# Tuning a nanobody against an archaeal helix-turn-helix protein

The target is a helix-turn-helix type 11 domain-containing protein from a Candidatus Lokiarchaeota archaeon, possibly just one domain of it. The site covers its N-terminal helix, the end of the next helix and the loop beyond.

Target sequence: MSNIEIKQIILEFLKRSYPKDFSVQEVANETKFHRNTVSVYLKVMVAEKKVLITRKIGKANLYSFLKL

Starting nanobody: DVQLVESGGGLVQPGGSLRLSCAASGRTISTDVVGWFRQAPGKAREFVVAIINGGSTVDAVSLEGRFTISRDNAKNTVYLQINSLRPEDTAVYYCASWAASYDSGGYPKLTLSYWGQGTLVTVSS

This is the structural model for those sequences.
Amino acid sequence: MSNIEIKQIILEFLKRSYPKDFSVQEVANETKFHRNTVSVYLKVMVAEKKVLITRKIGKANLYSFLKL
Amino acid sequence: DVQLVESGGGLVQPGGSLRLSCAASGRTISTDVVGWFRQAPGKAREFVVAIINGGSTVDAVSLEGRFTISRDNAKNTVYLQINSLRPEDTAVYYCASWAASYDSGGYPKLTLSYWGQGTLVTVSS
Repeated sequence: MSNIEIKQIILEFLKRSYPKDFSVQEVANETKFHRNTVSVYLKVMVAEKKVLITRKIGKANLYSFLKL
Repeated sequence: DVQLVESGGGLVQPGGSLRLSCAASGRTISTDVVGWFRQAPGKAREFVVAIINGGSTVDAVSLEGRFTISRDNAKNTVYLQINSLRPEDTAVYYCASWAASYDSGGYPKLTLSYWGQGTLVTVSS
């Protein structure tokens, strides 16, 4: 089935949560999507300039909505 | 067989309100991620609002809080309340659910999605 809707849900979750940032695992916990799916879409949305990697804690990136 | 059936669409005046229903059969959707999407003529389907983990809701920020989702687990039904209707809200509204399973580590894993047929909302200009 279409994964575009999952991407949209993740993006809107980040928008509504702005300026808070989240790890992949935190987004997966909040949205009930698998962490591998969340990771793929967060990376895609960073490349699309919709999401920003705000910081790194250990090896984990944290992500937030990119508000300009 | 799993079915989602939307109802409640119709012709409404600008500034009005409307409640859409999404009745599920064939499975209990109380633990699914459930959302509303809409598609206006000539446009891509867009996200409106969803119920996610623990019953929390996420709505599209551009819709300015005019769309509220709720769930009645006893009726296996999800609702969309639309307030302050505008002509640009004219669209076919779809409900969708994503059944989650859990892997051996206890993490949710999306396996299946189900979609309704849609219900038309027309807001007069």

Numbering is sequential along each chain, not by an antibody scheme, and all substitutions are in the nanobody. Every structure and binding change here comes from a computer model assessing predicted interfaces, with nothing measured.

In the starting model, the nanobody's framework Phe37 and Phe47 lie against target Ile9, and its Arg45 forms a salt bridge with target Glu5. CDR2 meets target Asn29 through Lys32, while CDR3 reaches target Phe33 and His34.

## Round 1: Val33→Ile, Lys109→Val, Thr111→Val

Predicted affinity is lower than for the starting design, and the variant cannot be placed reliably. Val33 in CDR1 sits against target Lys32 and Phe33, where isoleucine may be too bulky. In CDR3, Lys109 touches target His34 and Thr111 has no consistent partner.

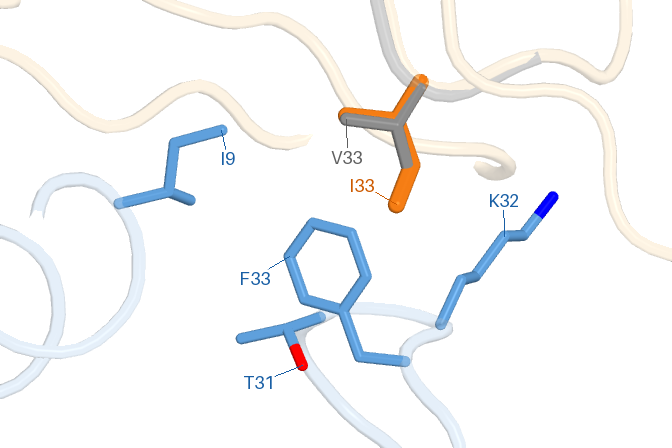
Val33→Ile laid onto the earlier pose near target Lys32 and Phe33, with the old side chain gray, the new one orange and target residues blue. Only one of the repeated predictions is pictured each time, with dashes for its possible hydrogen bonds; the description keeps to bonds found in a majority of the models.

## Round 2: Ile52→Trp, Asp59→Asn, Asp103→Glu

This is a predicted loss, with an uncertain pose. In CDR2, tryptophan may crowd the spot where Ile52 meets target Thr31, and neutral asparagine cannot keep Asp59's salt bridge to target Arg16. Asp103 in CDR3 only grazes target His34.

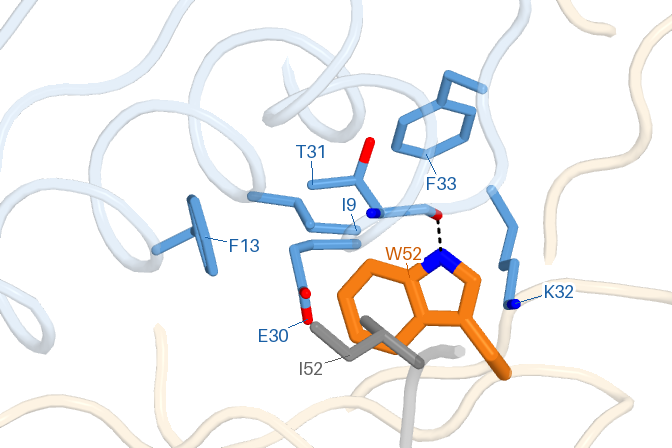
Ile52→Trp beside target Phe13, Glu30 and Thr31.

## Round 3: Val58→Phe, Trp98→Gln, Tyr107→Leu, Leu110→Tyr

The variant is inferior by the score and has no dependable pose. In CDR3, glutamine removes the broad ring that Trp98 lays against target Glu5 and Ile9. The other substitutions alter contacts with target Phe13 (Val58), Arg35 (Tyr107) and Phe33 (Leu110), so blame cannot be assigned.

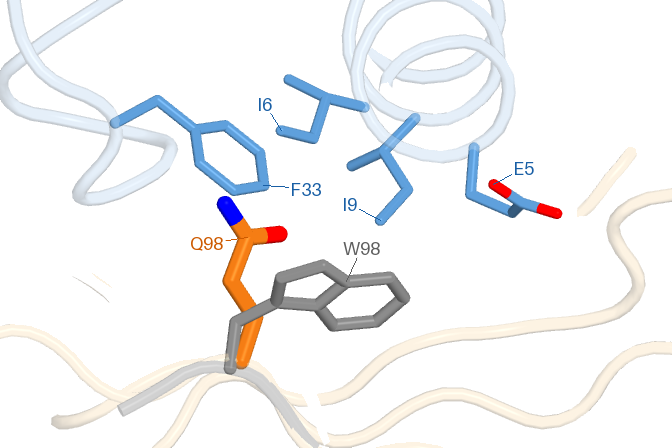
Trp98→Gln on the earlier pose, near target Glu5 and Ile9.

## Round 4: Asn53→Tyr, Asp59→Glu, Pro108→Tyr

Predicted affinity falls, and the placement is unclear. Asn53 in CDR2 hydrogen-bonds to the backbone of target Asn29 and Glu30, close quarters for a ring. Glu59 keeps the charge but lengthens the side chain, and Tyr108 replaces a rigid proline touching target Lys32.

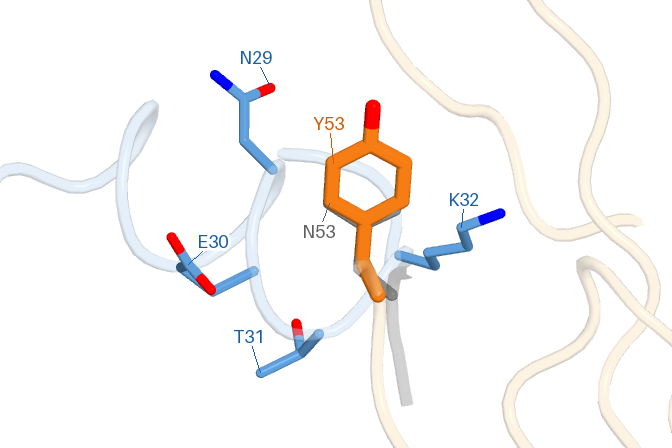
Asn53→Tyr beside target Asn29, Glu30 and Lys32.

## Round 5: Ile52→Ser, Asp59→Tyr, Tyr107→Phe

The result is a predicted loss, without a trustworthy pose. Serine offers target Thr31 less nonpolar surface than Ile52 does, and Tyr59 gives up the charge facing target Arg16. Phe107 drops the hydroxyl from a ring lying against target Gln25 and Arg35.

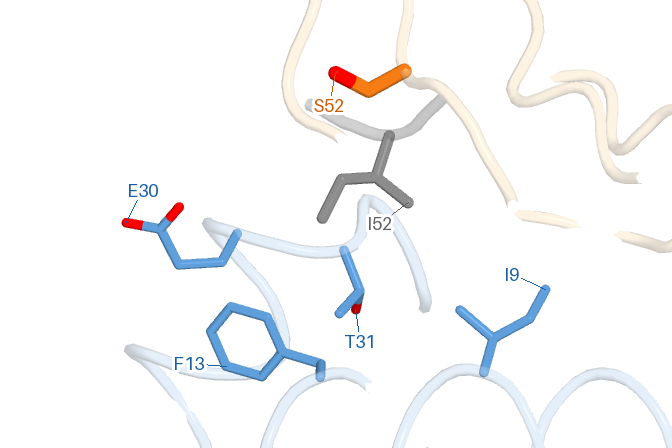
Ile52→Ser on the earlier pose, near target Phe13 and Thr31.

## Round 6: Ile52→Tyr, Asp59→Tyr, Tyr102→Pro, Ser113→Ala

By the score this set is inferior, and its pose is unresolved. Tyr102 and Ser113 in CDR3 only brush target Lys32 and Met1, respectively. The ring beside target Thr31 or the missing salt bridge may matter more, though proline could also reshape CDR3.

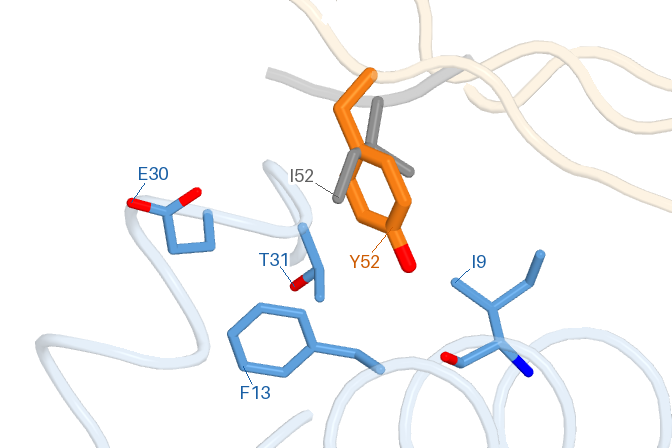
Ile52→Tyr among target Ile9, Phe13 and Thr31.

## Round 7: Asn53→Phe, Asp59→Asn, Pro108→Met, Leu110→Ile

Predicted affinity is lower, with no reliable placement, so the starting design remains the running best. Phe53 cannot make asparagine's side-chain hydrogen bond, and Asn59 is uncharged. Met108 and Ile110 reshape the CDR3 contacts with target Lys32 and Phe33.

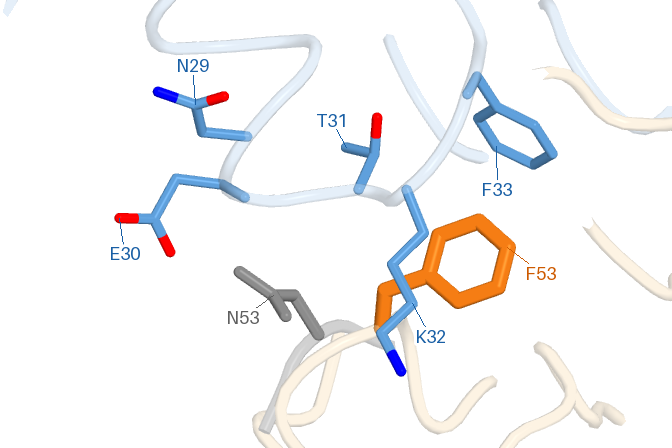
Asn53→Phe on the earlier pose, near target Asn29, Glu30 and Lys32.

## Round 8: Thr31→Asp, Val33→Ser, Asn53→Gly, Asp59→Glu

This set gives a large predicted gain and becomes the running best, with all four substitutions carried forward. Ser33 trades valine's contact with target Phe33 for a hydrogen bond to the backbone of target Thr31. Gly53 sheds the side-chain contacts but keeps the backbone hydrogen bond with target Glu30. Smaller residues plausibly let the nanobody settle closer to the end of this helix.

The pose shifts, bringing Ile52 onto target Phe13, and Phe37 and Trp98 onto target Met1. Framework hydrogen bonds to target Gln8 and Glu12 disappear. So does the salt bridge to target Arg16, which is therefore dispensable in this pose. Glu59 only skims target Glu12, and Asp31 in CDR1 stays marginal. No substitution can be credited alone.

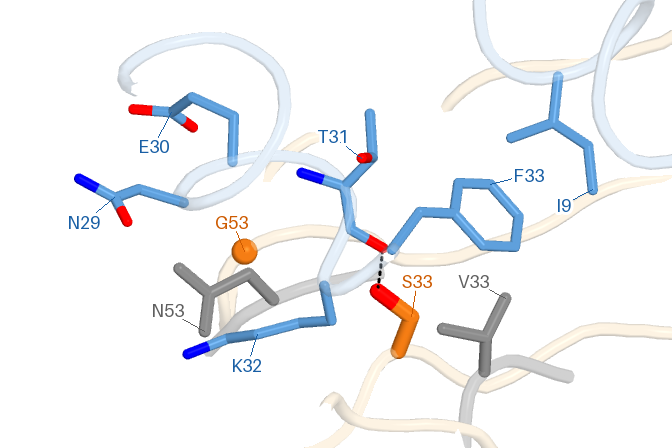
Asn53→Gly and Val33→Ser beside target Glu30, Thr31 and Lys32.

## Round 9: Gly53→Asn, Lys109→Ser, Thr111→Val

Predicted affinity is much lower than for the new running best. Asn53 touches target Lys32 but loses the backbone bond with target Glu30, and as the pose shifts, Ser33 loses its hydrogen bond too. Ser109 and Val111 give up their predecessors' hydrogen bonds to target His34, valine having no hydroxyl to offer.

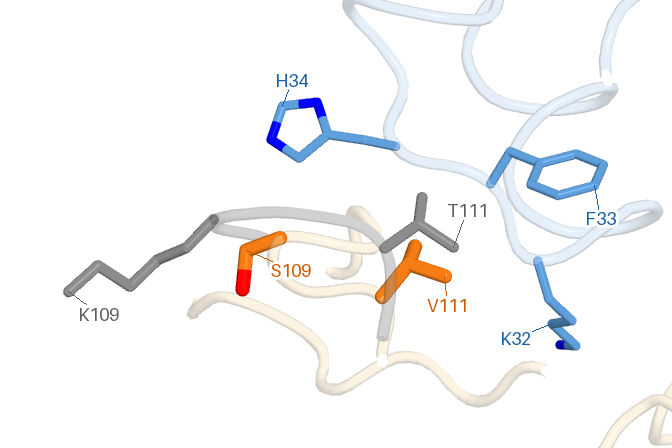
Thr111→Val and Lys109→Ser near target Phe33 and His34.

## Round 10: Ile52→Val, Val58→Leu, Trp98→Phe, Pro108→Tyr

A large predicted loss follows, along with a shifted pose. Trp98 spans target Met1, Ile9, Lys32 and Phe33 and hydrogen-bonds to the backbone of target Thr31. Phenylalanine lacks the ring NH for that bond and moves toward target Glu5 and Ile6. The shorter Val52 misses target Phe13, Leu58 keeps valine's partners, and Tyr108 finds no lasting contact.

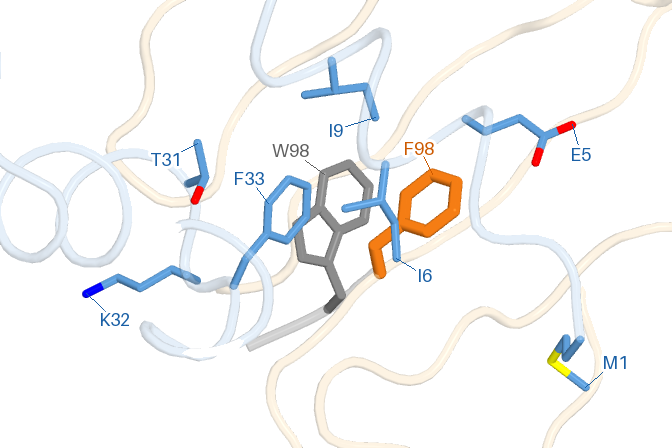
Trp98→Phe among target Met1, Ile9, Thr31 and Phe33.

## Round 11: Ile52→Leu, Ala99→Gly, Asp103→Glu

The variant is far superior by the score, and all three substitutions join the running best. Leu52 keeps target Phe13 and Thr31 and adds target Glu30. The backbones of Gly54 and Gly55 now hydrogen-bond to that glutamate, and Ser56 reaches target Phe13, although Ala100 loses a backbone bond with target Lys32.

Leucine branches farther from the backbone than isoleucine, which may let CDR2 fit more snugly. Gly99 hardly contacts the target and Glu103 has no steady partner, but indirect effects from CDR3 remain possible.

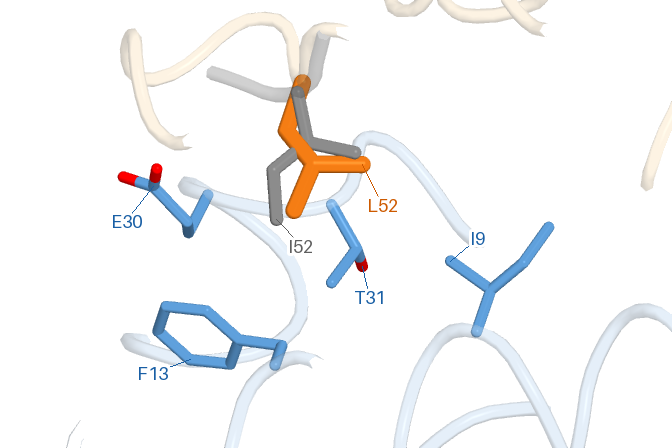
Ile52→Leu beside target Phe13, Glu30 and Thr31.

## Round 12: Asp31→Thr, Leu52→Ile, Gly53→Asn, Gly99→Thr

Predicted affinity drops sharply, and the pose becomes uncertain. Positions 31 and 99 only graze target Lys32, so restoring the original CDR2 residues beside target Glu30 is the likelier cause.

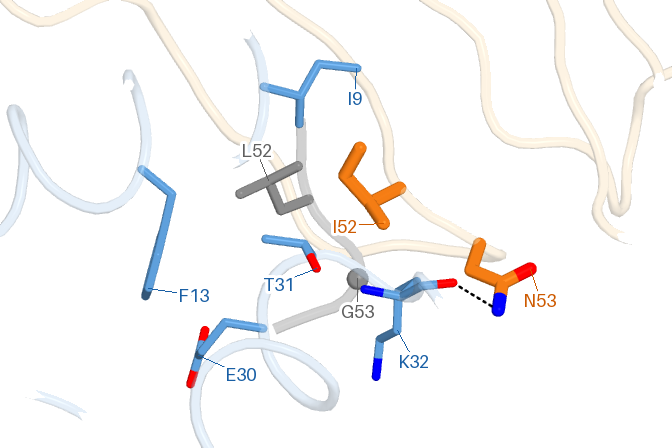
Leu52→Ile and Gly53→Asn near target Glu30 and Thr31.

## Round 13: Leu52→Phe, Gly53→Lys, Val58→Ile

This combination is far inferior by the score. Phe52 swaps target Phe13 for Ile9, while Ile58 keeps valine's partners. Lys53 lies against target Lys32, pairing like charges. The backbone bonds from positions 53 and 54 to target Glu30 vanish, as does Ser33's hydrogen bond. Framework bonds to target Gln8 and Glu12 return but apparently cannot compensate.

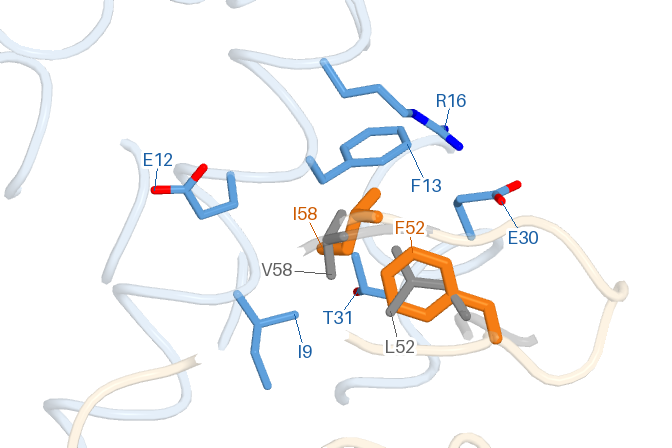
Leu52→Phe and Val58→Ile near target Ile9, Phe13 and Arg16.

## Round 14: Ser33→Val, Gly53→Asn, Ser56→Asn

The predicted loss is large, and no convincing pose emerges. Valine lacks the hydroxyl that bonds Ser33 to target Thr31. Both asparagines add bulk where Gly53 and Ser56 hydrogen-bond to target Glu30, which may crowd the loop.

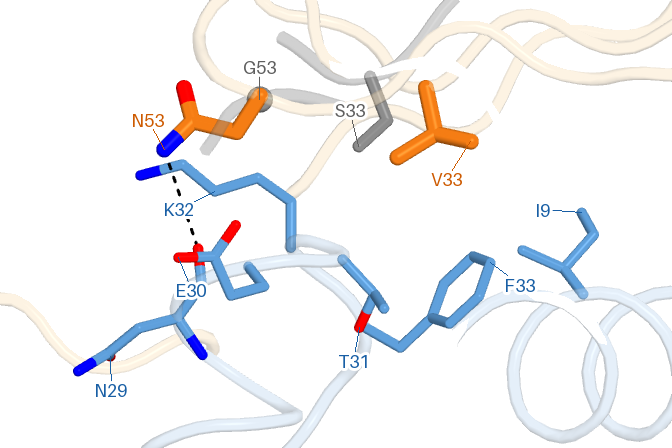
Ser33→Val and Gly53→Asn near target Glu30, Thr31 and Lys32.

## Round 15: Asp31→Glu, Gly54→Ala, Gly99→Ala, Tyr107→Asn

Predicted affinity is essentially unchanged, and the running best stays. Ala54 keeps the backbone bond with target Glu30 and nestles against it. Gly55 and Ser56 lose their backbone bonds to that residue, while Ala100 and Tyr102 gain contact with target His34, perhaps balancing out. Positions 31 and 99 remain marginal, and neither residue at 107 engages the target steadily.

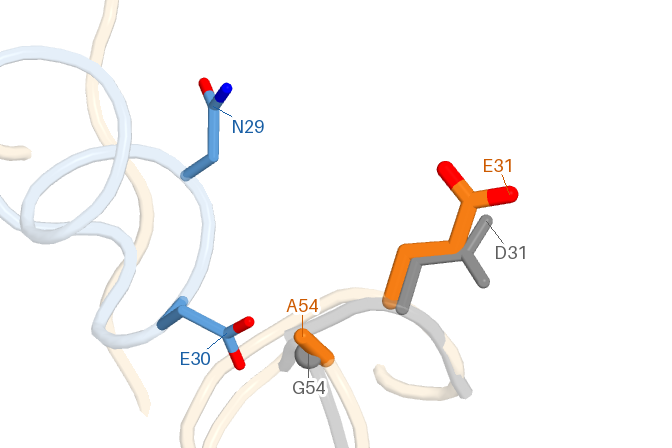
Gly54→Ala and Asp31→Glu, with target Asn29 and Glu30.

## Round 16: Ser33→Thr, Gly53→Tyr, Trp98→Leu

Predicted affinity is far lower, with an unreliable pose. Thr33 keeps a hydroxyl but adds a methyl near target Thr31, and Tyr53 puts a ring beside target Glu30. Leu98 can supply neither tryptophan's breadth nor its hydrogen bond.

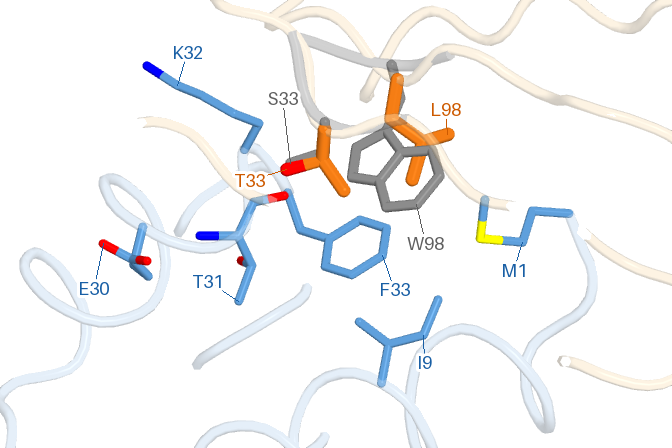
Trp98→Leu and Ser33→Thr on the earlier pose, near target Ile9, Thr31 and Phe33.

## Round 17: Ser33→Leu, Leu52→Ile, Gly99→Gln

Here the score is much inferior and the placement doubtful, even with Gly53 intact. Leu33 removes the hydroxyl facing target Thr31, Ile52 may loosen the fit at target Glu30, and Gln99 adds bulk near target Lys32.

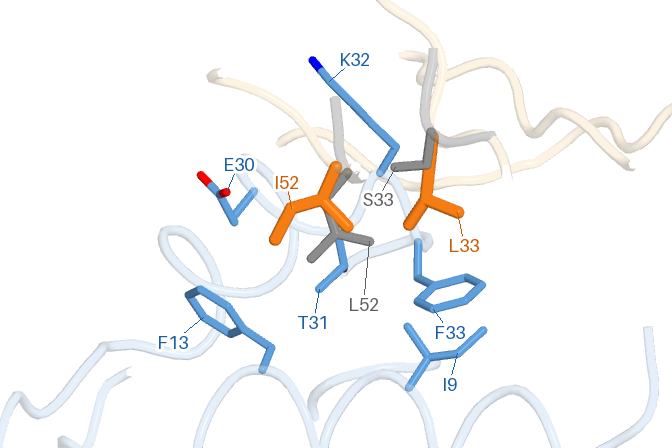
Leu52→Ile and Ser33→Leu on the earlier pose, near target Phe13, Thr31 and Lys32.

## Round 18: Gly53→Arg, Val58→Leu, Trp98→Phe, Tyr107→Phe

These bring a steep predicted loss and no settled pose. Arginine could pair with target Glu30, but glycine's backbone bond there probably leaves little room. Phe98 again lacks the donor for target Thr31. Leu58 enlarges a contact with target Phe13, and position 107 has no steady contact to lose.

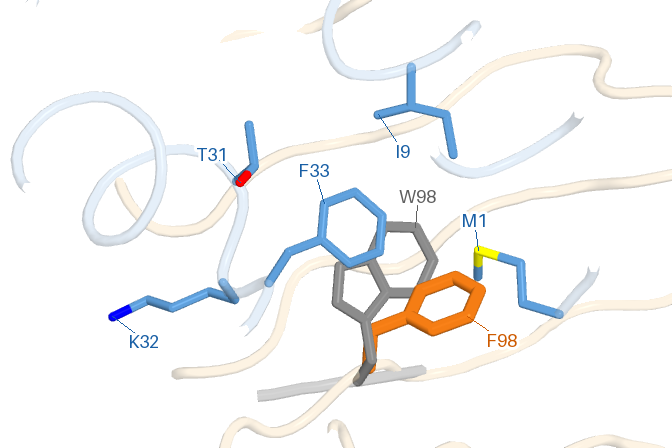
Trp98→Phe on the earlier pose, near target Met1, Thr31 and Phe33.

## Round 19: Gly53→Asp, Glu59→Asp, Trp98→Leu, Ser113→Thr

Predicted affinity is much lower, and the pose is indeterminate. Asp53 brings bulk and like charge toward target Glu30, and Leu98 removes the ring covering target Ile9 and Phe33. Glu59 and Ser113 only brush the target, so they probably matter less.

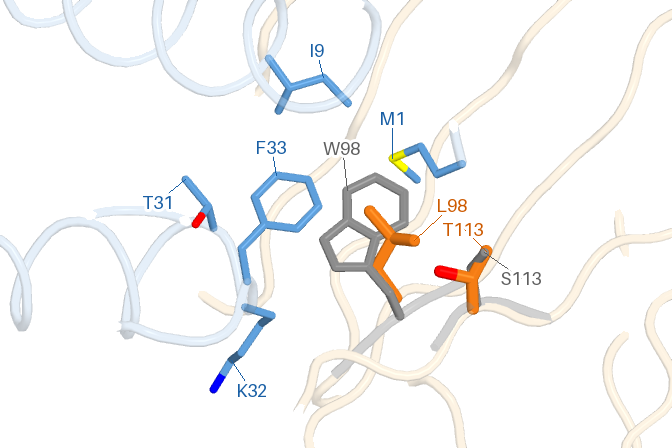
Trp98→Leu and Ser113→Thr on the earlier pose, near target Met1, Ile9 and Phe33.

## What this target wants from a binder

The best design overall comes from round 11 and includes the round 8 substitutions. It is far superior to the start by the score, with a confidently predicted interface.

Final nanobody: DVQLVESGGGLVQPGGSLRLSCAASGRTISDDSVGWFRQAPGKAREFVVAILGGGSTVEAVSLEGRFTISRDNAKNTVYLQINSLRPEDTAVYYCASWGASYESGGYPKLTLSYWGQGTLVTVSS

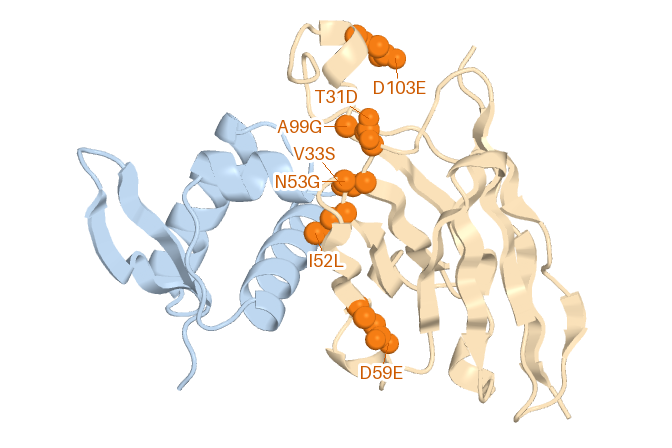
The final complex, with the target pale blue, the nanobody pale orange and side chains that differ from the start as orange spheres.

The predictions favor a compact CDR2 wrapped around target Glu30, with Gly53, Gly54, Gly55 and Ser56 supplying hydrogen bonds. Nonpolar Leu52 and Val58 cover target Phe13. Small, polar Ser33 and large, aromatic Trp98 both bond to the backbone of target Thr31, with the tryptophan also covering target Met1, Ile9 and Phe33. In the framework, Phe37 and Phe47 rest on target Ile9, and Arg45 pairs with target Glu5.

Because substitutions always come in groups, these preferences are inferences. The predictions argue against replacing Gly53 or Trp98, enlarging Ser33, or putting a ring at nanobody position 52. Modest changes at its positions 31, 54 and 99, and losing the ring at 107, appear tolerated together.